Interviewer: The target is glycine cleavage system protein H from Streptomycetaceae, possibly one domain of it.
Target sequence: MANIPTDRRYADTGEWARWESDGSVTVGFSAPLAKAEDSRDEMLVLVLPEVGRTVRAEEEVDGWESVLRAGQYHSPVGGQVTAVNQQVSEDPGYISFDPYEVWIFKIKPSSRTDFDDLQDAAAYTAYIAEPE
Starting binder, the first parent sequence: NVFDLLEKVIELAKKFGLKDADEFIKKANKLIKLIKEYEGDKELMEDIEAINERLEEYIDKALKKGDLEKLQKIIERYLIILGNLLKKFIKRQ
The structures are computed models, and whether a replacement helps, hurts or leaves binding alone is likewise a computed judgement, not a measurement. First variant: would E46F + A50R be a gain or a loss for binding to the target?

Designer: A loss, and a large one, by prediction. Both residues sit on the binder's helix 3, where E46 lies loosely near the target's R40, and A50 near R40 and V67. With the pair replaced, the model no longer places the binder with confidence. Perhaps the new arginine, close to R40, sets two positive charges against each other. The parent sequence stays.

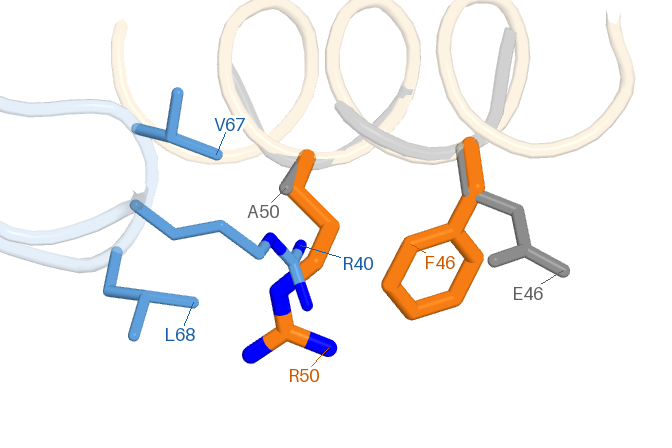
E46F and A50R in orange, the old side chains in gray, and the target's R40, V67 and L68 in blue. Dashes in these pictures mark polar contacts in a single prediction; some don't hold up in repeat predictions, and the text doesn't count them.

Interviewer: Tell me whether I51Y + I81L + R92Y affects how the binder binds the target.

Designer: It seems to: predicted binding weakens greatly. In the parent sequence, I51 on helix 3 rests against the target's V67, I81 on helix 4 covers L44, V45 and E65, and R92 pairs with E42. The variant gives no dependable pose. One likely cost is R92's positive charge, which tyrosine can't supply to E42. The parent sequence is kept.

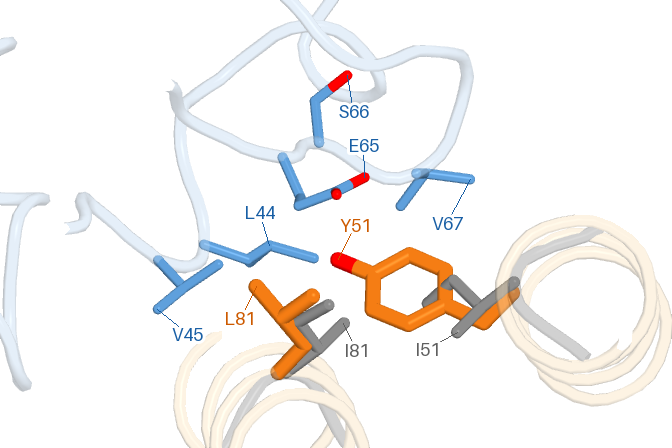
I51Y and I81L beside the target's L44, V45, E65, S66 and V67.

Interviewer: Could you say whether after I51Y + R54K + R92F the binder attaches to the target better than before?

Designer: No, it's expected to attach far less well. R54, on helix 3, forms a salt bridge with the target's E65, hydrogen-bonds through its side chain to the backbone of S66 and V67, and lies against R69. Lysine keeps the charge but has fewer hydrogen-bonding groups, which may matter here. I51 and R92 change too, so the blame can't be divided. The parent sequence stands.

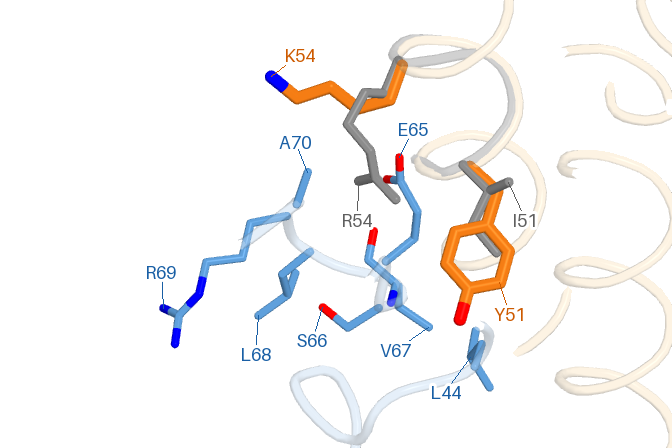
I51Y and R54K near the target's L44, E65, S66, V67, L68, R69 and A70.

Interviewer: Rate I51T + L85F as a modification to the binder's binding.

Designer: Harmful, most likely, and severely so. I51 gives V67 a greasy partner, and L85 on helix 4 does the same for the target's L44. Threonine is smaller and more polar, while phenylalanine is bulkier, so both fits may suffer. The model finds no reliable placement, and the variant is dropped.

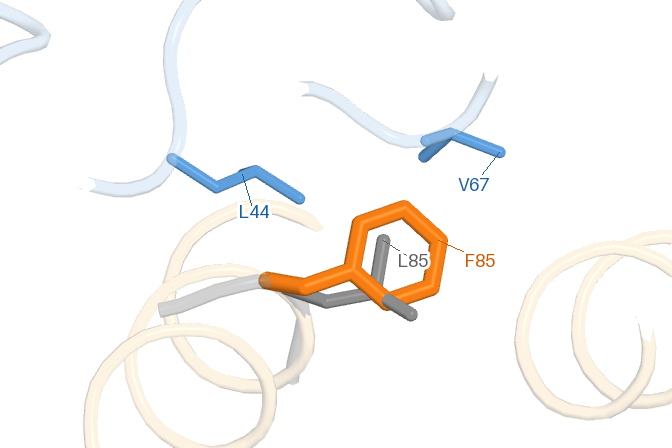
L85F, with the target's L44 and V67.

Interviewer: And I51T + R77S + L85M: a gain or a loss?

Designer: A large loss, according to the prediction. R77, on helix 4, lies along the target's V45 and E65 and forms a salt bridge with E65. Serine is short and uncharged, so it probably gives up that pairing. The other two replacements touch the contacts with V67 and L44, and the binder's position becomes uncertain. The parent sequence is unchanged.

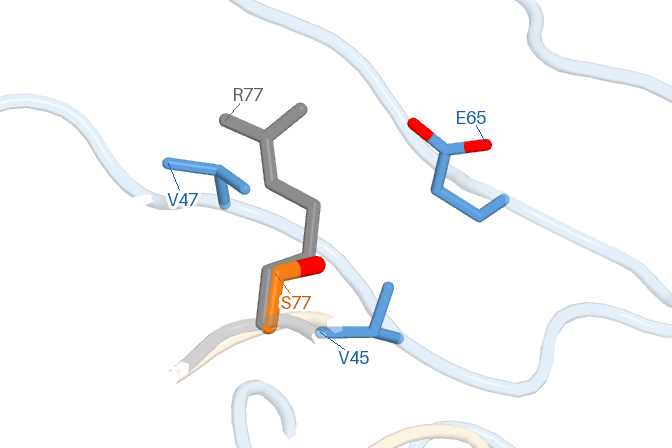
R77S, with the target's V45, V47 and E65.

Interviewer: Does D47N + I51P affect how the binder binds the target?

Designer: It appears to: the prediction is much weaker binding. D47, on helix 3, pairs with the target's R40 and also touches V67. Asparagine has no charge to offer R40, and proline tends to disrupt a helix, so either could plausibly do damage. No trustworthy pose remains, and we stay with the parent sequence.

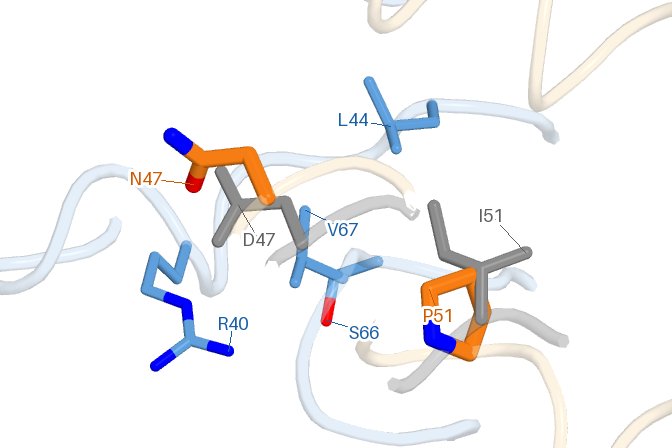
D47N and I51P near the target's R40, L44, S66 and V67.

Interviewer: After I51Y + R77N, does the binder attach better than before?

Designer: No, far less well in the computed comparison. Asparagine is neutral, so R77's salt bridge with the target's E65 is probably lost, while tyrosine puts a larger, more polar side chain where I51 meets V67. The model can't settle the complex, and the variant isn't carried forward.

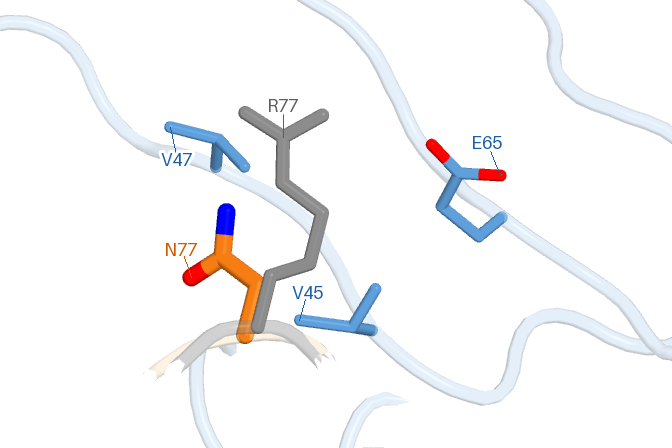
R77N, with the target's V45, V47 and E65.

Interviewer: How do you rate R54M + R77Q?

Designer: Harmful, most likely, by a wide margin. These two arginines both pair with the target's E65, one from each helix. Methionine and glutamine are uncharged, so that acidic residue probably loses both partners at once. The predicted complex loses its definition, and the parent sequence remains.

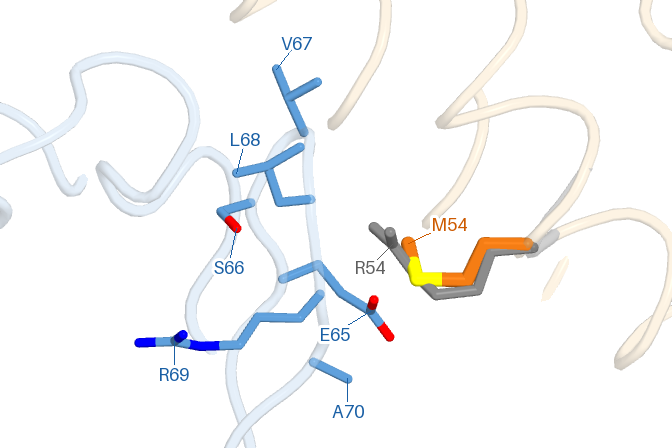
R54M, with the target's E65, S66, V67, L68, R69 and A70.

Interviewer: Would D47H + I51R + Y58F be a gain or a loss?

Designer: A loss, predicted to be large. Y58, further along helix 3, makes only loose contact with the target's E65 and A70. D47 and I51 do more, pairing with R40 and covering V67. The variant removes a negative charge and adds a positive one near R40, which may be repulsive. Its pose can't be trusted, so the parent sequence holds.

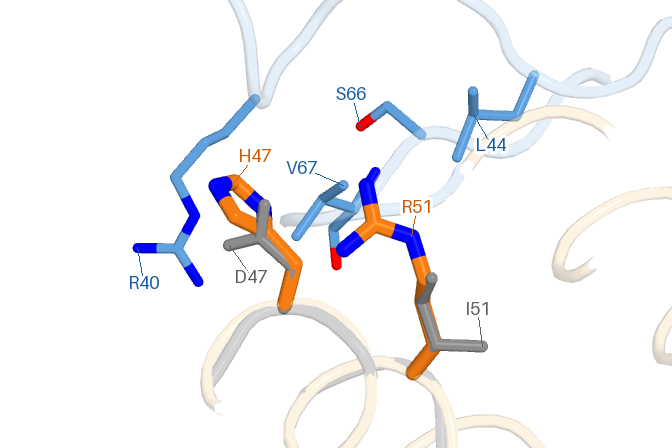
D47H and I51R near the target's R40, L44, S66 and V67.

Interviewer: Tell me whether D47T + K88E changes binding.

Designer: It seems to, much for the worse in the prediction. K88, on helix 4, forms a salt bridge with the target's E42. Glutamate would put like charge against like, and threonine takes away the charge that D47 offers R40. Both ends of the interface are disturbed together, and no firm pose survives. The parent sequence is retained.

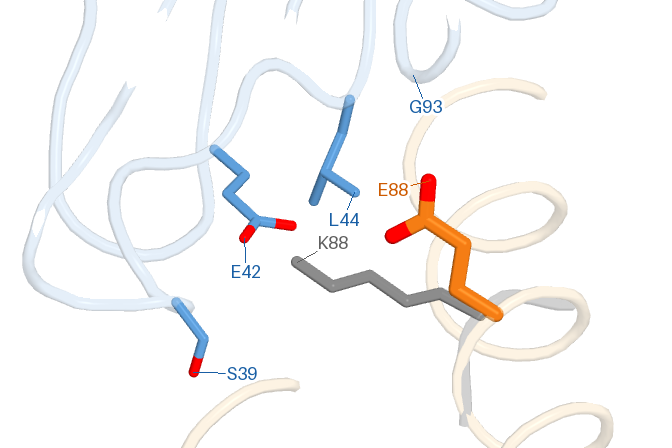
K88E, with the target's S39, E42, L44 and G93.

Interviewer: Does the binder attach better with D47E + I80Q?

Designer: No, it's modelled as far worse. Glutamate keeps the charge for R40, though on a longer side chain. I80, on helix 4, rests against the target's V45, where glutamine is a more polar and probably poorer match. Which replacement matters more is unknown, as the placement is no longer dependable. We keep the parent sequence.

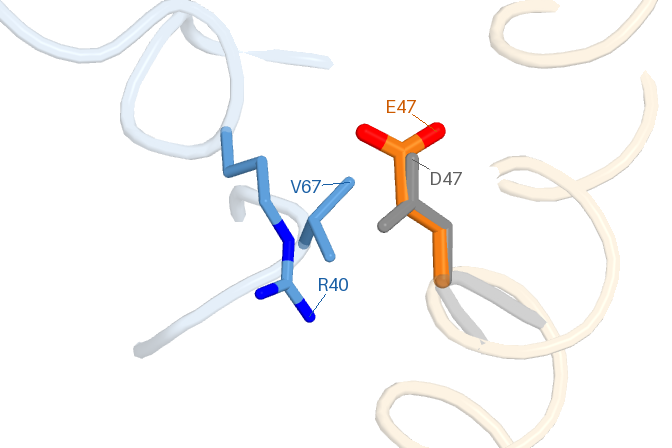
D47E, with the target's R40 and V67.

Interviewer: Rate A50I + I81T.

Designer: Beneficial, most likely. The alanine at 50 made only loose contact, whereas the isoleucine covers the target's V67 and L68, probably because it is a larger greasy side chain. T81 still touches L44 and V45 but lets go of E65. Elsewhere, E46 now pairs with R40 and R77 adds a salt bridge with D62, while losing its contact with V45. The two replacements weren't separated. This variant becomes the parent sequence.

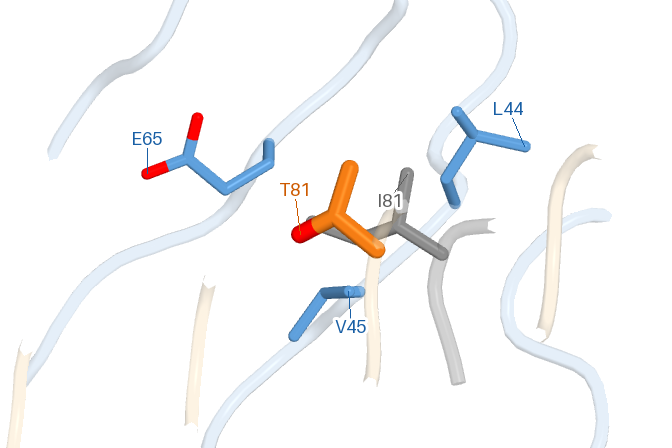
I81T, with the target's L44, V45 and E65.

Interviewer: From that new parent, would E46H + R54A + R77Q be a gain or a loss?

Designer: A large loss, by prediction. It strikes three charged contacts: E46 with the target's R40, R54 with E65, and R77 with D62 and E65. Alanine and glutamine can't replace the arginines' positive charge, which probably leaves the acidic residues unanswered. The model offers no confident arrangement, and the parent sequence stays.

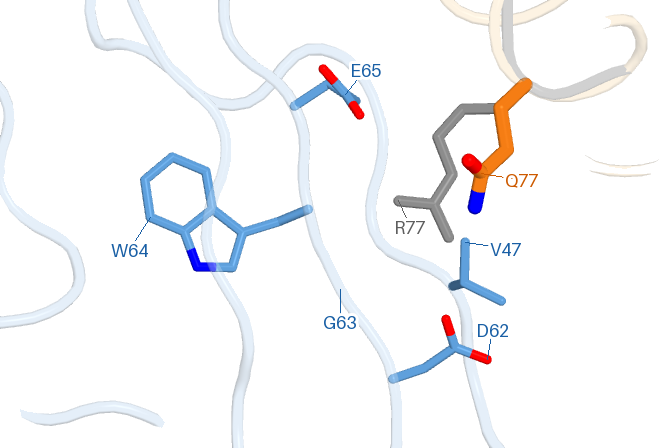
R77Q, with the target's D62, G63, W64, E65 and V47.

Interviewer: Does L55G + R77I + K88R affect binding?

Designer: It seems to: binding is predicted to improve. R77 gives up its salt bridges with D62 and E65, and I77 rests on the target's V47 instead. The binder's K73 takes over the pairing with D62, and R54 still holds E65, though it no longer touches R69. R88 keeps E42, hydrogen-bonds to the backbone of M43 and covers L44, perhaps because arginine has more hydrogen-bonding groups than lysine. L55 was barely in contact, and G55 makes none that lasts. Credit belongs to the trio, now the parent sequence.

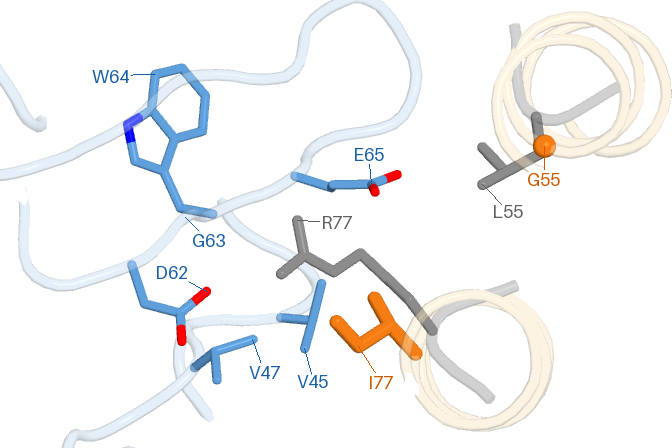
L55G and R77I near the target's V45, V47, D62, G63, W64 and E65.

Interviewer: With L12A + I80L + L82I, does the binder attach better than before?

Designer: No, about as before, in the prediction. L12 on helix 1 and L82 on helix 4 have no steady contact with the target before or after. L80 touches V45 more loosely than I80 did, but both are greasy and similar in size, which may be why little changes. The parent sequence is kept.

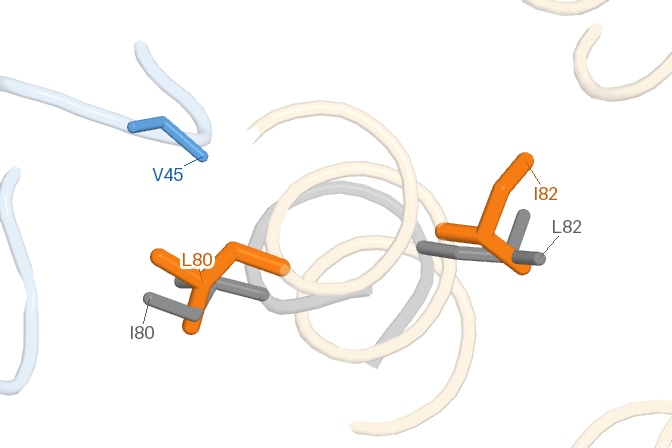
I80L and L82I, with the target's V45.

Interviewer: How does I51S + N84H rate?

Designer: Harmful, most likely, and strongly. N84, on helix 4, hydrogen-bonds through its side chain to the backbone of the target's L44 and also lies against that residue. Histidine is bulkier and may not fit the same spot, while serine offers V67 little greasy surface. The pose becomes unreliable, and the variant is set aside.

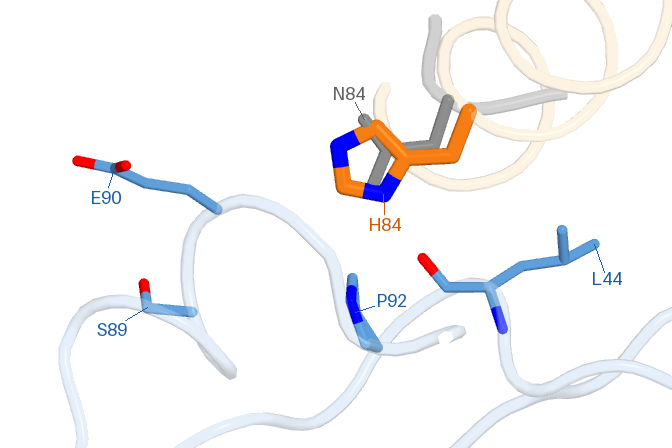
N84H, with the target's L44, S89, E90 and P92.

Interviewer: R54W + I80F: a gain or a loss?

Designer: A loss, again computed as large. By now R54 pairs with E65, hydrogen-bonds to the backbone of S66 and V67, and touches A70. Tryptophan is big but uncharged, so it can't replace the salt bridge. Phenylalanine may also be too bulky against V45. No clear pose emerges, and the parent sequence stays.

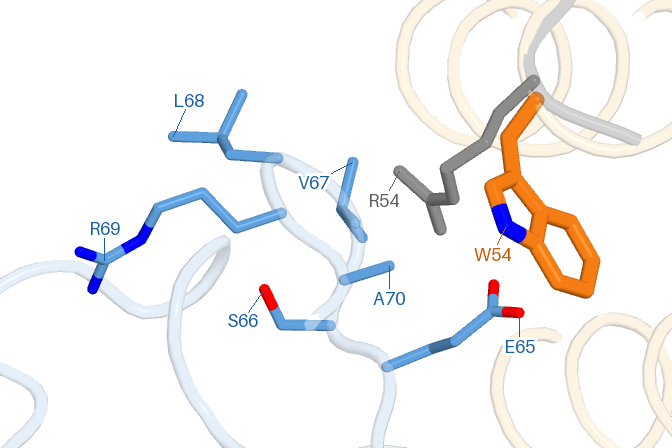
R54W, with the target's E65, S66, V67, L68, R69 and A70.

Interviewer: Tell me whether G55F + Y58R affects how the binder binds.

Designer: It seems to: binding improves, by prediction. G55 had no steady contact, but F55 lies against the target's E65. Y58 was only loosely placed, and R58 forms a salt bridge with E65, as opposite charges would favor. T81 loses its contact with L44. The pair goes forward together as the parent sequence.

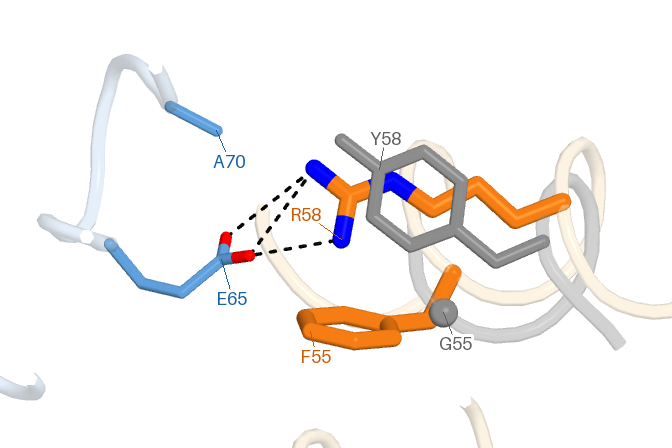
G55F and Y58R, with the target's E65 and A70.

Interviewer: Finally, does I51W + K73Y make the binder attach better?

Designer: No, far less well, the prediction says, although the contacts only partly explain it. W51 reaches the target's L44 and V45 as well as V67, and the binder's E43 now pairs with R40. Against that, E46 loses R40, I50 loses L68, R54 loses A70, and Y73, lacking lysine's charge, drops D62. The parent sequence stands.

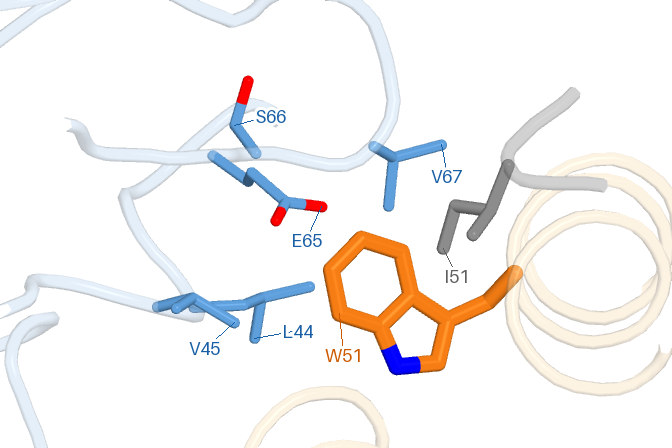
I51W, with the target's L44, V45, E65, S66 and V67.

Interviewer: So which design ends up best?

Designer: The one carrying A50I + L55F + Y58R + R77I + I81T + K88R relative to the start. It is predicted to bind far better than the starting binder, with a confidently modelled interface.
Final binder: NVFDLLEKVIELAKKFGLKDADEFIKKANKLIKLIKEYEGDKELMEDIEIINERFEERIDKALKKGDLEKLQKIIEIYLITLGNLLKRFIKRQ

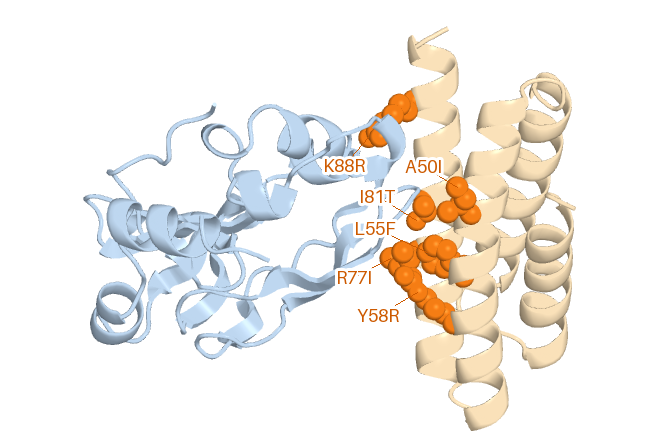
The whole final complex, with the target pale blue, the binder pale orange, and the side chains that differ from the start as orange spheres.

Interviewer: What does this target want from a binder?

Designer: The predictions favor two helices that join greasy contacts to well-placed charges. On helix 3, keep isoleucine at 51 against V67: every replacement tried there came with a large predicted loss, though always alongside other changes. Isoleucine at 50 adds cover over V67 and L68. Keep aspartate at 47 and glutamate at 46 for R40, and arginine at 54 for E65 and the nearby backbone; even lysine at 54 was in a losing set. Phenylalanine at 55 and arginine at 58 add contacts with E65.

On helix 4, position 80 suits a greasy side chain of modest size, isoleucine or perhaps leucine, against V45. Leucine at 85 and asparagine at 84 serve L44. Arginine at 88 and 92 answers E42, and lysine at 73 answers D62. Position 77 is subtler: small or neutral polar replacements appeared only in losing sets, yet isoleucine arrived in a winning one, with K73 covering D62.

Avoid placing positive charge near R40 or negative charge near E42, and avoid trading the greasy contacts for polar ones. Threonine at 81 is an exception that came with a gain. Since the replacements were tested in groups, these remain leanings about single positions, not proofs.